# Reading an antibody interface on ribosomal protein uS3, edit by edit

Our target was the KH type-2 domain of uS3, a protein of the small ribosomal subunit, from Listeria monocytogenes. The site combined a glycine-rich loop, the helical segments on either side of it and a neighbouring strand.

Here is the target sequence: IRDYVAKRLSDASVSRVEIERAANRVNITIHTAKPGMVIGKGGSEVEALRKNLNELTQKRVHINIVEIK

And here is the antibody Fv we started from: VH: QVQLVQSGAEVKKPGASVKVSCKAFGYTFTSYYLHWVRQAPGQGLEWVGWILPDDGDTNYAQKFQGRVTMTRDTSISTAYMELSRLRSDDTAVYYCARLDITTLGLGIWGQGTMVTVSS VL: DIQMTQSPSSVSASVGDRVTIACRASESIDNFLNWYQQRPGKAPQLLIYAASNLHSGVPSRFSGSGSGTDFTLTINSLQPEDFATYYCQQNLGGIVTFGGGTKLEIK

Predicted structure:
């Protein structure tokens, strides 16, 4: 999961990715200086990321984006 | 306090252009998509497009392609929407709205700018 | 573009009533659907995101449900401040479409 997210977001100034796992859920927190670049094209790219991770893990994936100042 | 403050009402003649401004306060202007949404009197909401102030990337509703230009000035945290070749059915309140990164919804709205197009 | 159809276009109800508003997408939008409330003379406000999540500060009498093409907004125990027009909105693929709106009036 961590490696996949890092590859997908290599251009987006991501400083830290936190992953919390539960039986049927994965919570991913992405810390970035450029949240607009992470969510991409008005939000469509982060939703695509969530769907791809859902398929990869077979769990409900929730993505939180935290802006670093 | 996070807020968006828009320029004042405009009255234009058909064929002219209008440029509406939207100044951001209380957050990092470059980090969030800004959307423009309009509402003709008594009508529903209509999406015009979005801009990402960081790199200036835009996307416009097909209806407005070729007539709308969205820009920004990051030094004063201000976005602009310019609509050209105005016609009477462009009369509307024009809103800017910020896309929230946690909800992916339009959580912060400007007060709206009335643009009236009449001969 | 994805078309969003709201029904009904208007509804009259009394304080304390339960009201349900429907929204249908012309193709599947998964759960990428938001609801907005617009009071007369005011800018819209985000009410529900991702089909079913209440935005911060939204009272629990509001709820959303659905996925795919069929979505509903429900208001339990209507209050006087709930007089407004409600819009559904999809943003799949970075293109935004609003429903035509549902005007809620008190009897």
């Amino acid at each position: 999961i961590r490696d996949y997210v890092a590859k997908r977001l290599s251009d987006a100034s991501v400083s830290r990715v936190e992953i919390e796992r539960a039986a049927n859920r994965v919570n991913i927190t992405i810390h970035t200086a450029k949240p607009g670049m992470v969510i991409g094209k008005g939000g469509s790219e982060v939703e695509a990321l969530r769907k791809n991770l859902n398929e990869l893990t077979q769990k409900r994936v929730h993505i939180n984006i935290v802006e670093i100042k | 306090q996070v807020q968006l403050v828009q320029s004042g009402a405009e009255v234009k003649k058909p064929g002219a252009s209008v440029k509406v401004s939207c100044k951001a306060f209380g957050y990092t202007f470059t980090s969030y998509y800004l959307h423009w949404v309009r509402q003709a009197p008594g009508q529903g909401l209509e999406w015009v497009g979005w801009i990402l102030p960081d790199d200036g990337d835009t996307n416009y509703a097909q209806k407005f392609q070729g007539r709308v230009t969205m820009t920004r000035d990051t030094s004063i945290s201000t976005a602009y929407m310019e609509l050209s070749r105005l016609r009477s059915d462009d009369t509307a309140v024009y809103y800017c709205a910020r896309l929230d990164i946690t909800t992916l919804g339009l959580g912060i709205w400007g007060q709206g700018t009335m643009v009236t197009v009449s001969s | 573009d994805i078309q969003m159809t709201q029904s009904p276009s208007s509804v009259s109800a009394s304080v304390g009533d339960r009201v349900t508003i429907a929204c249908r997408a012309s193709e599947s939008i998964d759960n990428f659907l938001n609801w907005y409330q617009q009071r007369p003379g005011k800018a819209p406000q985000l009410l529900i995101y991702a089909a079913s999540n209440l935005h911060s500060g939204v009272p629990s009498r509001f709820s959303g449900s659905g996925s795919g093409t069929d979505f509903t907004l429900t208001i339990n125990s209507l209050q006087p401040e709930d007089f407004a027009t409600y819009y559904c909105q999809q943003n799949l693929g970075g293109i935004v479409t609003f429903g035509g709106g549902t005007k809620l009036e008190i009897k």

Numbering runs sequentially along each chain, without an antibody scheme. Binder residues carry a VH or VL label, and unlabelled residues belong to the target. All structures and binding outcomes here were predicted by a model, so experiments might tell a different story.

At the start, VH Y33 and VH W50 lay against the loop around K41 and G42. The third VH loop, CDR-H3, touched hydrophobic residues including P35, I39 and I65, while VL met the helix bearing E47 and K51. Each design was made from the best one so far, the parent, and compared with it. Try guessing the outcomes as we go.

## 1. VH T102N

We began in CDR-H3, with asparagine replacing VH T102, which only grazed I65. By the model, this design was about as likely to bind as the parent, and the edit was set aside.

The asparagine hydrogen-bonded to N64 and the backbone of I65, and VH L104 picked up G43. However, VH Y33 and VH W50 lost their hold on G42, so gains and losses may have cancelled.

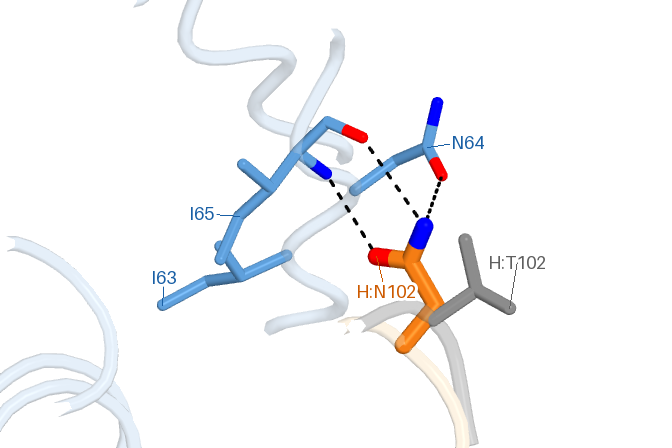
VH T102N is shown with the old side chain in gray, the new one in orange, and target residues I63, N64 and I65 in blue. Here and below, any dashes link polar atoms that lie close in one sampled model; the description keeps to bonds found in a majority of the models.

## 2. VH Y33V and VL D30S/N91F

VH Y33, in CDR-H1, lay against G36 and the stretch from I39 to G42, hydrogen-bonding to the backbone of K41 and G42. VL D30 formed a salt bridge with K51, and VL N91 brushed G42. With valine, serine and phenylalanine in their places, the model found binding far less likely.

It gave no reliable pose. Valine lacks tyrosine's reach and hydroxyl, a plausible cause, but either VL edit could have contributed.

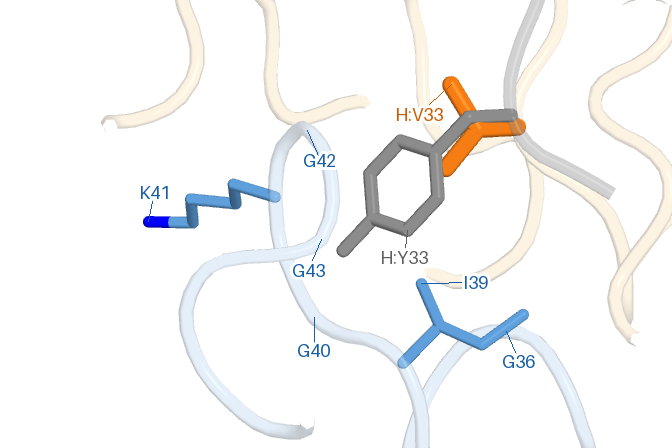
VH Y33V is shown with target G36 and I39 through G43.

## 3. VH Y33F and VL F32L

Here VH Y33 kept the ring that lay on the loop but lost its hydroxyl. In CDR-L1, VL F32, which rested against E47, became leucine. The pair was predicted to be far less likely to bind, so the starting design remained the parent.

No dependable complex emerged. Phenylalanine cannot make the hydroxyl's bonds to the loop backbone, although this design alone could not separate the two edits.

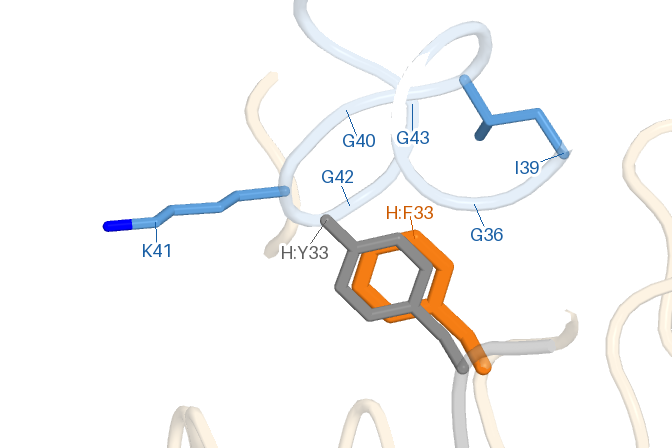
VH Y33F appears beside target G36 and I39 through G43.

## 4. VL F32L

Now the ring against E47 was exchanged for leucine with VH left untouched. This design was more likely to bind, by the model, and became the parent.

Leucine still touched E47, while VH L99 slipped from G42 and VH L104 from V46, so the contacts did not explain the gain. The result did point to VH Y33F as the likely trouble in design 3.

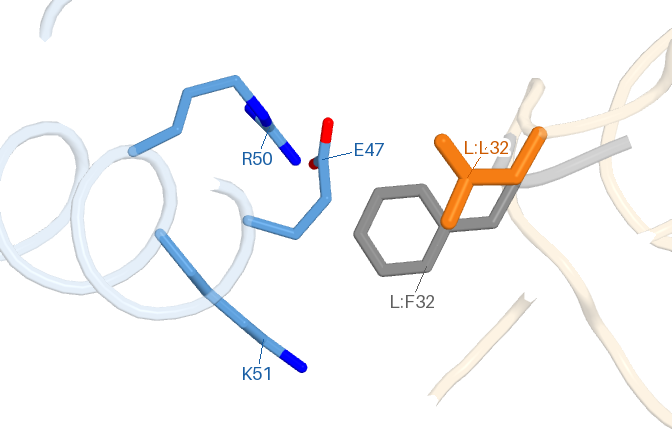
VL F32L is shown with target E47, R50 and K51.

## 5. VH Y33F/I101F

Phenylalanine replaced both VH Y33, on the loop, and VH I101, which sat against P35, I39 and I65. Binding became far less likely in the model, and neither edit was kept.

The pose was too uncertain to read. A ring at VH 101 might have fitted poorly, but the simpler inference was that the missing tyrosine hydroxyl had mattered again.

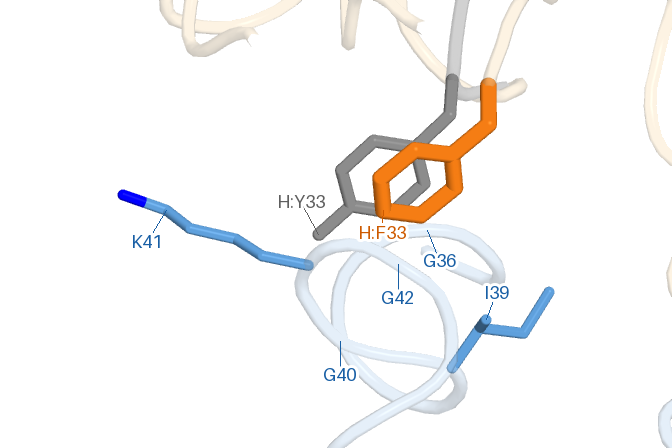
VH Y33F is drawn with target G36 and I39 through G42.

## 6. VH I101L/T102N

In CDR-H3, VH I101, on the patch of P35, I39 and I65, became leucine. VH T102, with no lasting contact in this parent, became asparagine. The model judged the result more likely to bind, and both edits were carried forward.

Leucine kept P35 and I39 but let go of I65, while asparagine hydrogen-bonded to N64 and the I65 backbone. Nearby, VH S31 gained a hydrogen bond to E67 as VH Y32 stopped leaning on it. An amide suits an exposed strand edge, but VH T102N alone had been neutral, so the gain may have depended on the leucine or the changed parent.

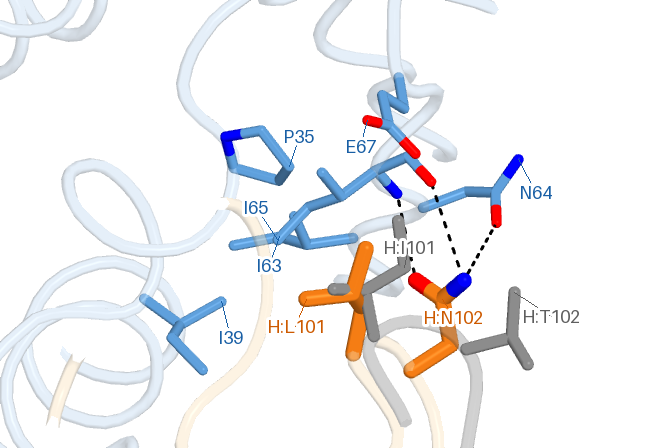
VH I101L/T102N is shown with target P35, I39, N64 and I65.

## 7. VH L52I

In CDR-H2, VH L52 rested on G36 and was swapped for its isomer, isoleucine. That left the design far less likely to bind, by the model.

There was no trustworthy pose to inspect. Glycine lets a partner come right up to the backbone, and isoleucine, branching closer to its own main chain, perhaps could not reproduce that fit.

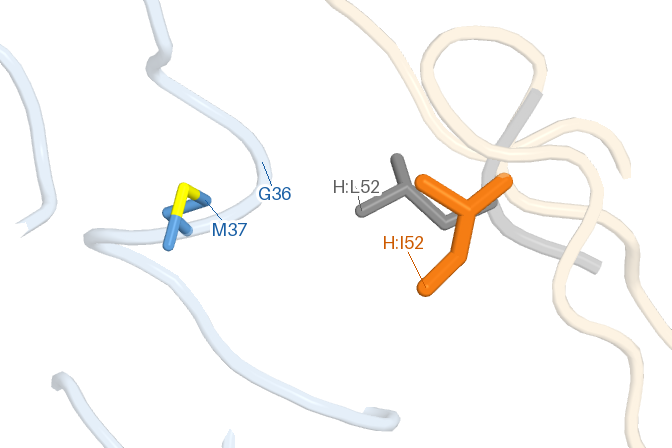
VH L52I appears next to target G36 and M37.

## 8. VH L99F

VH L99, at the start of CDR-H3, touched G42. With phenylalanine there, the model rated the design far less likely to bind, and the parent stood.

Again the binder could not be placed with confidence. A larger, rigid ring may have crowded the space where the target loop sat.

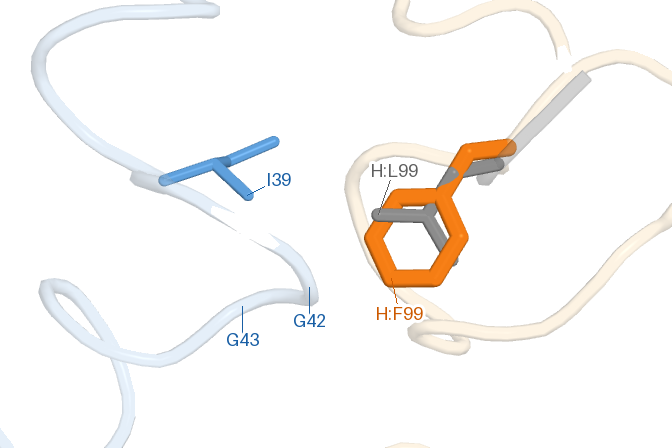
VH L99F is shown with target I39, G42 and G43.

## 9. VH L104I

Further along CDR-H3, VH L104 lay against G43 and E47. Changing it to isoleucine made binding far less likely, according to the model.

The new side chain touched I39 and G43 and left E47. Elsewhere, VH Y33 lost its hydrogen bond to G42, and VH D55 lost M37. Branching near the backbone may have shifted the way the binder sat.

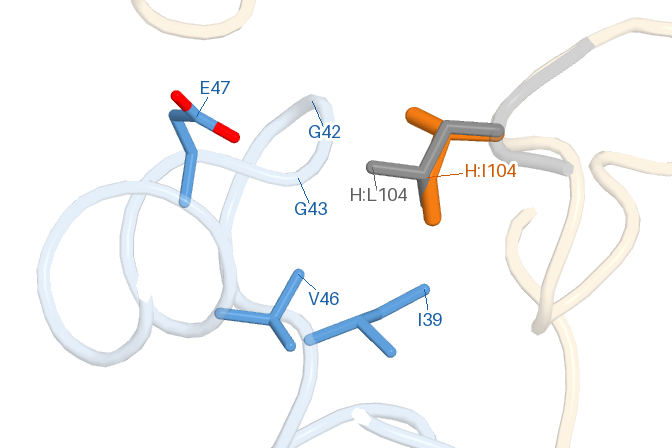
VH L104I is drawn with target I39, G43, V46 and E47.

## 10. VH L104M

The same leucine, on G43 and E47, next became methionine. The predicted likelihood of binding was essentially unchanged, and leucine stayed.

Methionine touched I39 and G43, just as isoleucine had, so losing E47 could hardly explain design 9. Shape offered a better reading: leucine and methionine are both unbranched at the first side-chain carbon.

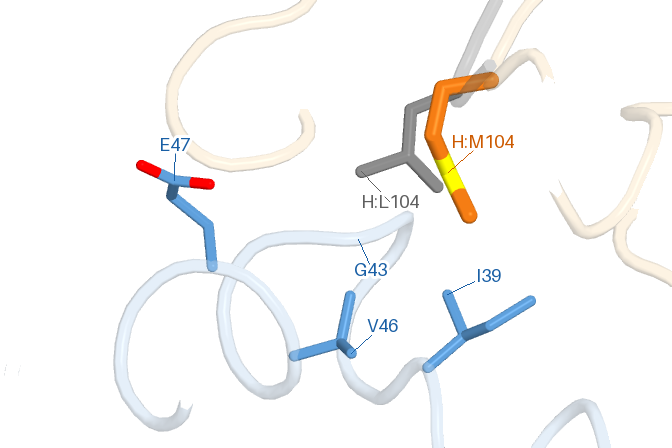
VH L104M is shown among target I39, G43, V46 and E47.

## 11. VH L52N/L101I and VL L32E

Three leucines changed together: VH L52 on G36 to asparagine, VH L101 on P35 and I39 back to isoleucine, and VL L32 on E47 to glutamate. By the model, this combination was far less likely to bind.

It yielded no reliable structure. Isoleucine had served at VH 101 before, so suspicion fell on the polar group against G36 and the negative charge beside E47, though neither was tested alone.

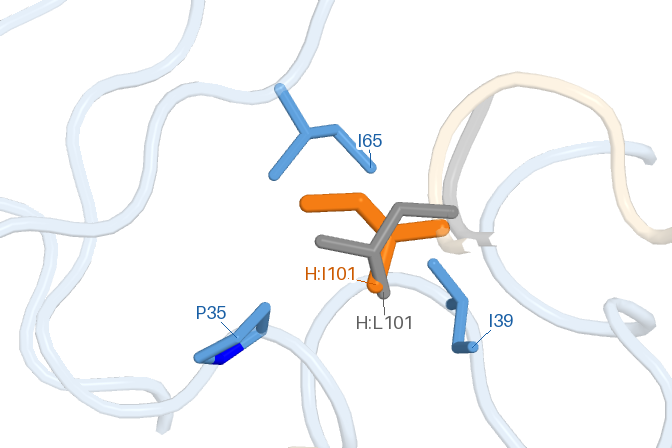
VH L101I appears with target P35, I39 and I65.

## 12. VH D55T

Back in CDR-H2, threonine replaced VH D55, which leaned on M37. The model saw this design as about equally likely to bind, and the parent was retained.

Threonine only skimmed M37, and the parent's salt bridge between VH D57 and K41 disappeared. Neither contact therefore seemed indispensable.

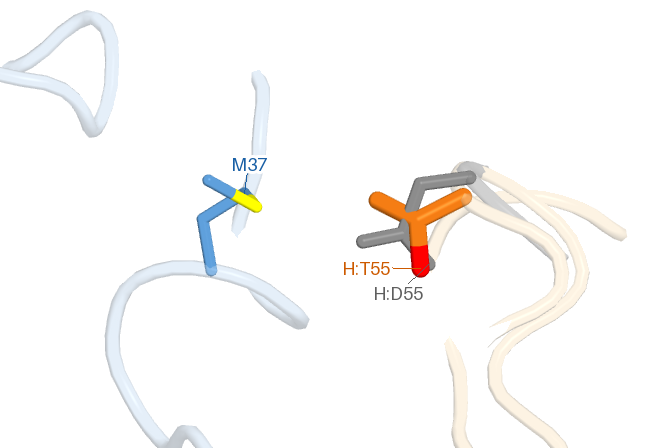
VH D55T is shown beside target M37.

## 13. VH S31D/D57Q and VL G94N

VH S31 touched P35 and hydrogen-bonded to E67 and, backbone to backbone, to G36. VH D57 paired with K41, while VL G94 grazed K41, G42 and S44. Aspartate, glutamine and asparagine at these positions made the design far less likely to bind in the model.

No pose was convincing. The aspartate may have repelled E67, glutamine gave up a charge pair, and a side chain at VL 94 may have lacked room. Their effects could not be separated.

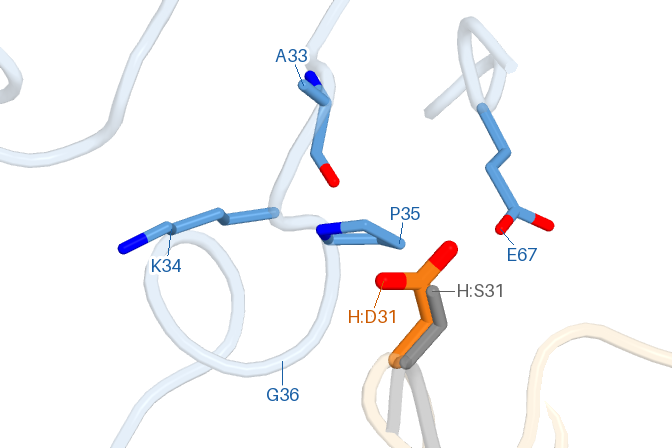
VH S31D, laid onto the earlier design's pose, is shown with target P35, G36 and E67.

## 14. VH D57W

This time VH D57, the CDR-H2 partner of K41, changed alone, to tryptophan. The model put its likelihood of binding far below the parent's.

The ring lay against K41, while VH Y33 lost that residue and hydrogen-bonded to the backbone of G36 and G40. VH S31 lost its backbone bond to G36, though VH T28 came against E67. Since design 12 had tolerated losing the salt bridge, the likelier cause was bulk disturbing the neighbours.

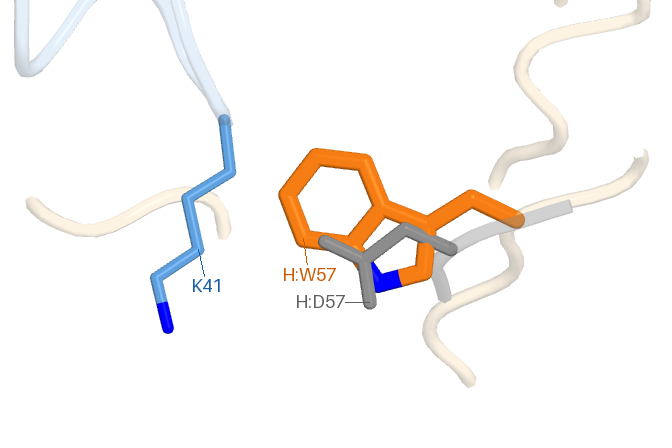
VH D57W is drawn with target K41.

## 15. VH D54L/L101W and VL G93N

VH D54, against M37, became leucine, and VH L101, against P35 and I39, became tryptophan. VL G93, which brushed K41 and S44, became asparagine. Binding was about as likely as before, by the model, and the edits were not kept.

The leucine touched K34 and M37, the tryptophan spread over P35, I39, I65 and E67, and the asparagine skimmed S44. There was apparently room for a ring at VH 101, but broader contact brought no net benefit.

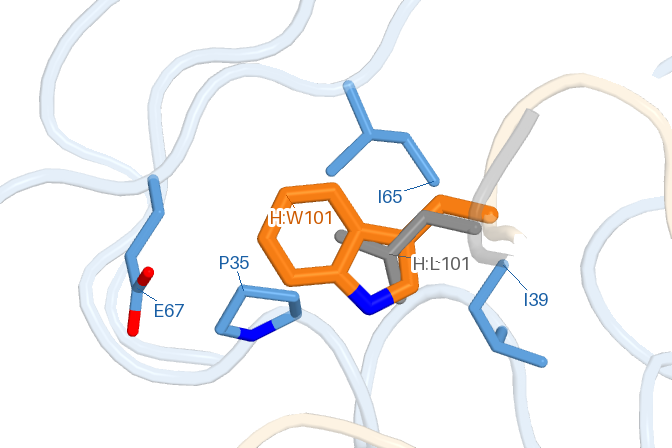
VH L101W is shown with target P35, I39, I65 and E67.

## 16. VH L101I and VL N91W/G93D

VH L101, on P35 and I39, returned to isoleucine. In CDR-L3, VL N91, without a stable contact, became tryptophan, and VL G93, grazing K41 and S44, became aspartate. The model found this design more likely to bind, and it replaced the parent.

Isoleucine regained I65, tryptophan settled against G43 and E47, and VH Y32 leaned on E67 again. The aspartate made only glancing contact with K41 and S44. The tryptophan may have filled a gap beside the helix, but no edit could take sole credit.

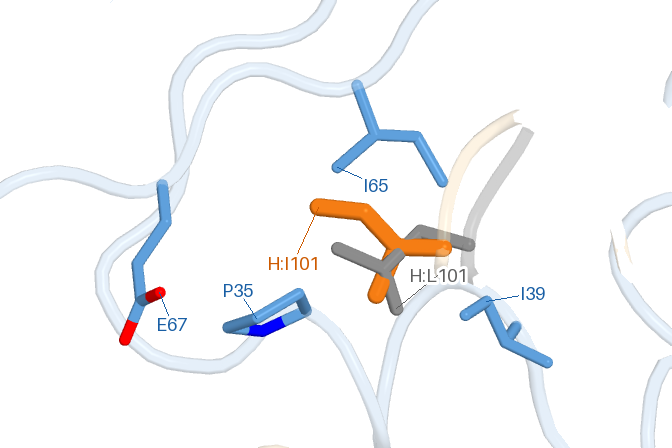
VH L101I is drawn with target P35, I39, I65 and E67.

## What the predictions favored

Design 16 was the best overall, carrying VH T102N and VL F32L/N91W/G93D. By the model, it was far more likely to bind than the start, and its interface was predicted with confidence.

Here is its sequence: VH: QVQLVQSGAEVKKPGASVKVSCKAFGYTFTSYYLHWVRQAPGQGLEWVGWILPDDGDTNYAQKFQGRVTMTRDTSISTAYMELSRLRSDDTAVYYCARLDINTLGLGIWGQGTMVTVSS VL: DIQMTQSPSSVSASVGDRVTIACRASESIDNLLNWYQQRPGKAPQLLIYAASNLHSGVPSRFSGSGSGTDFTLTINSLQPEDFATYYCQQWLDGIVTFGGGTKLEIK

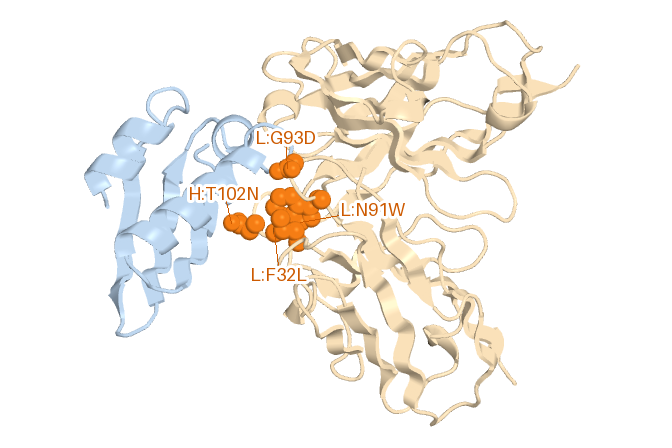
The whole final complex is shown with the target in pale blue, the binder in pale orange, and side chains that differ from the start as orange spheres.

So what did this target want? At its glycine-rich loop, the predictions favored a tyrosine at VH 33, offering both a flat ring and a hydroxyl for the backbone. Around it sat VH W50, leucines at VH 52 and VH 99, and a compact acid at VH 57 facing K41.

The patch of P35, I39 and I65 accepted several hydrophobic shapes at VH 101. Along the strand, the best design used polar groups, with VH N102 on the I65 backbone and VH T28 and VH Y32 on E67. At the helix, leucine was favored over phenylalanine at VL 32, accompanied by VL W91 against E47 and VL D30 paired with K51.

The predictions argued against removing the VH Y33 hydroxyl, using isoleucine at VH 52 or VH 104, and placing large rings at VH 57 or VH 99. More tentatively, because those edits came in groups, they discouraged new acids at VH 31 and VL 32, facing the target's glutamates.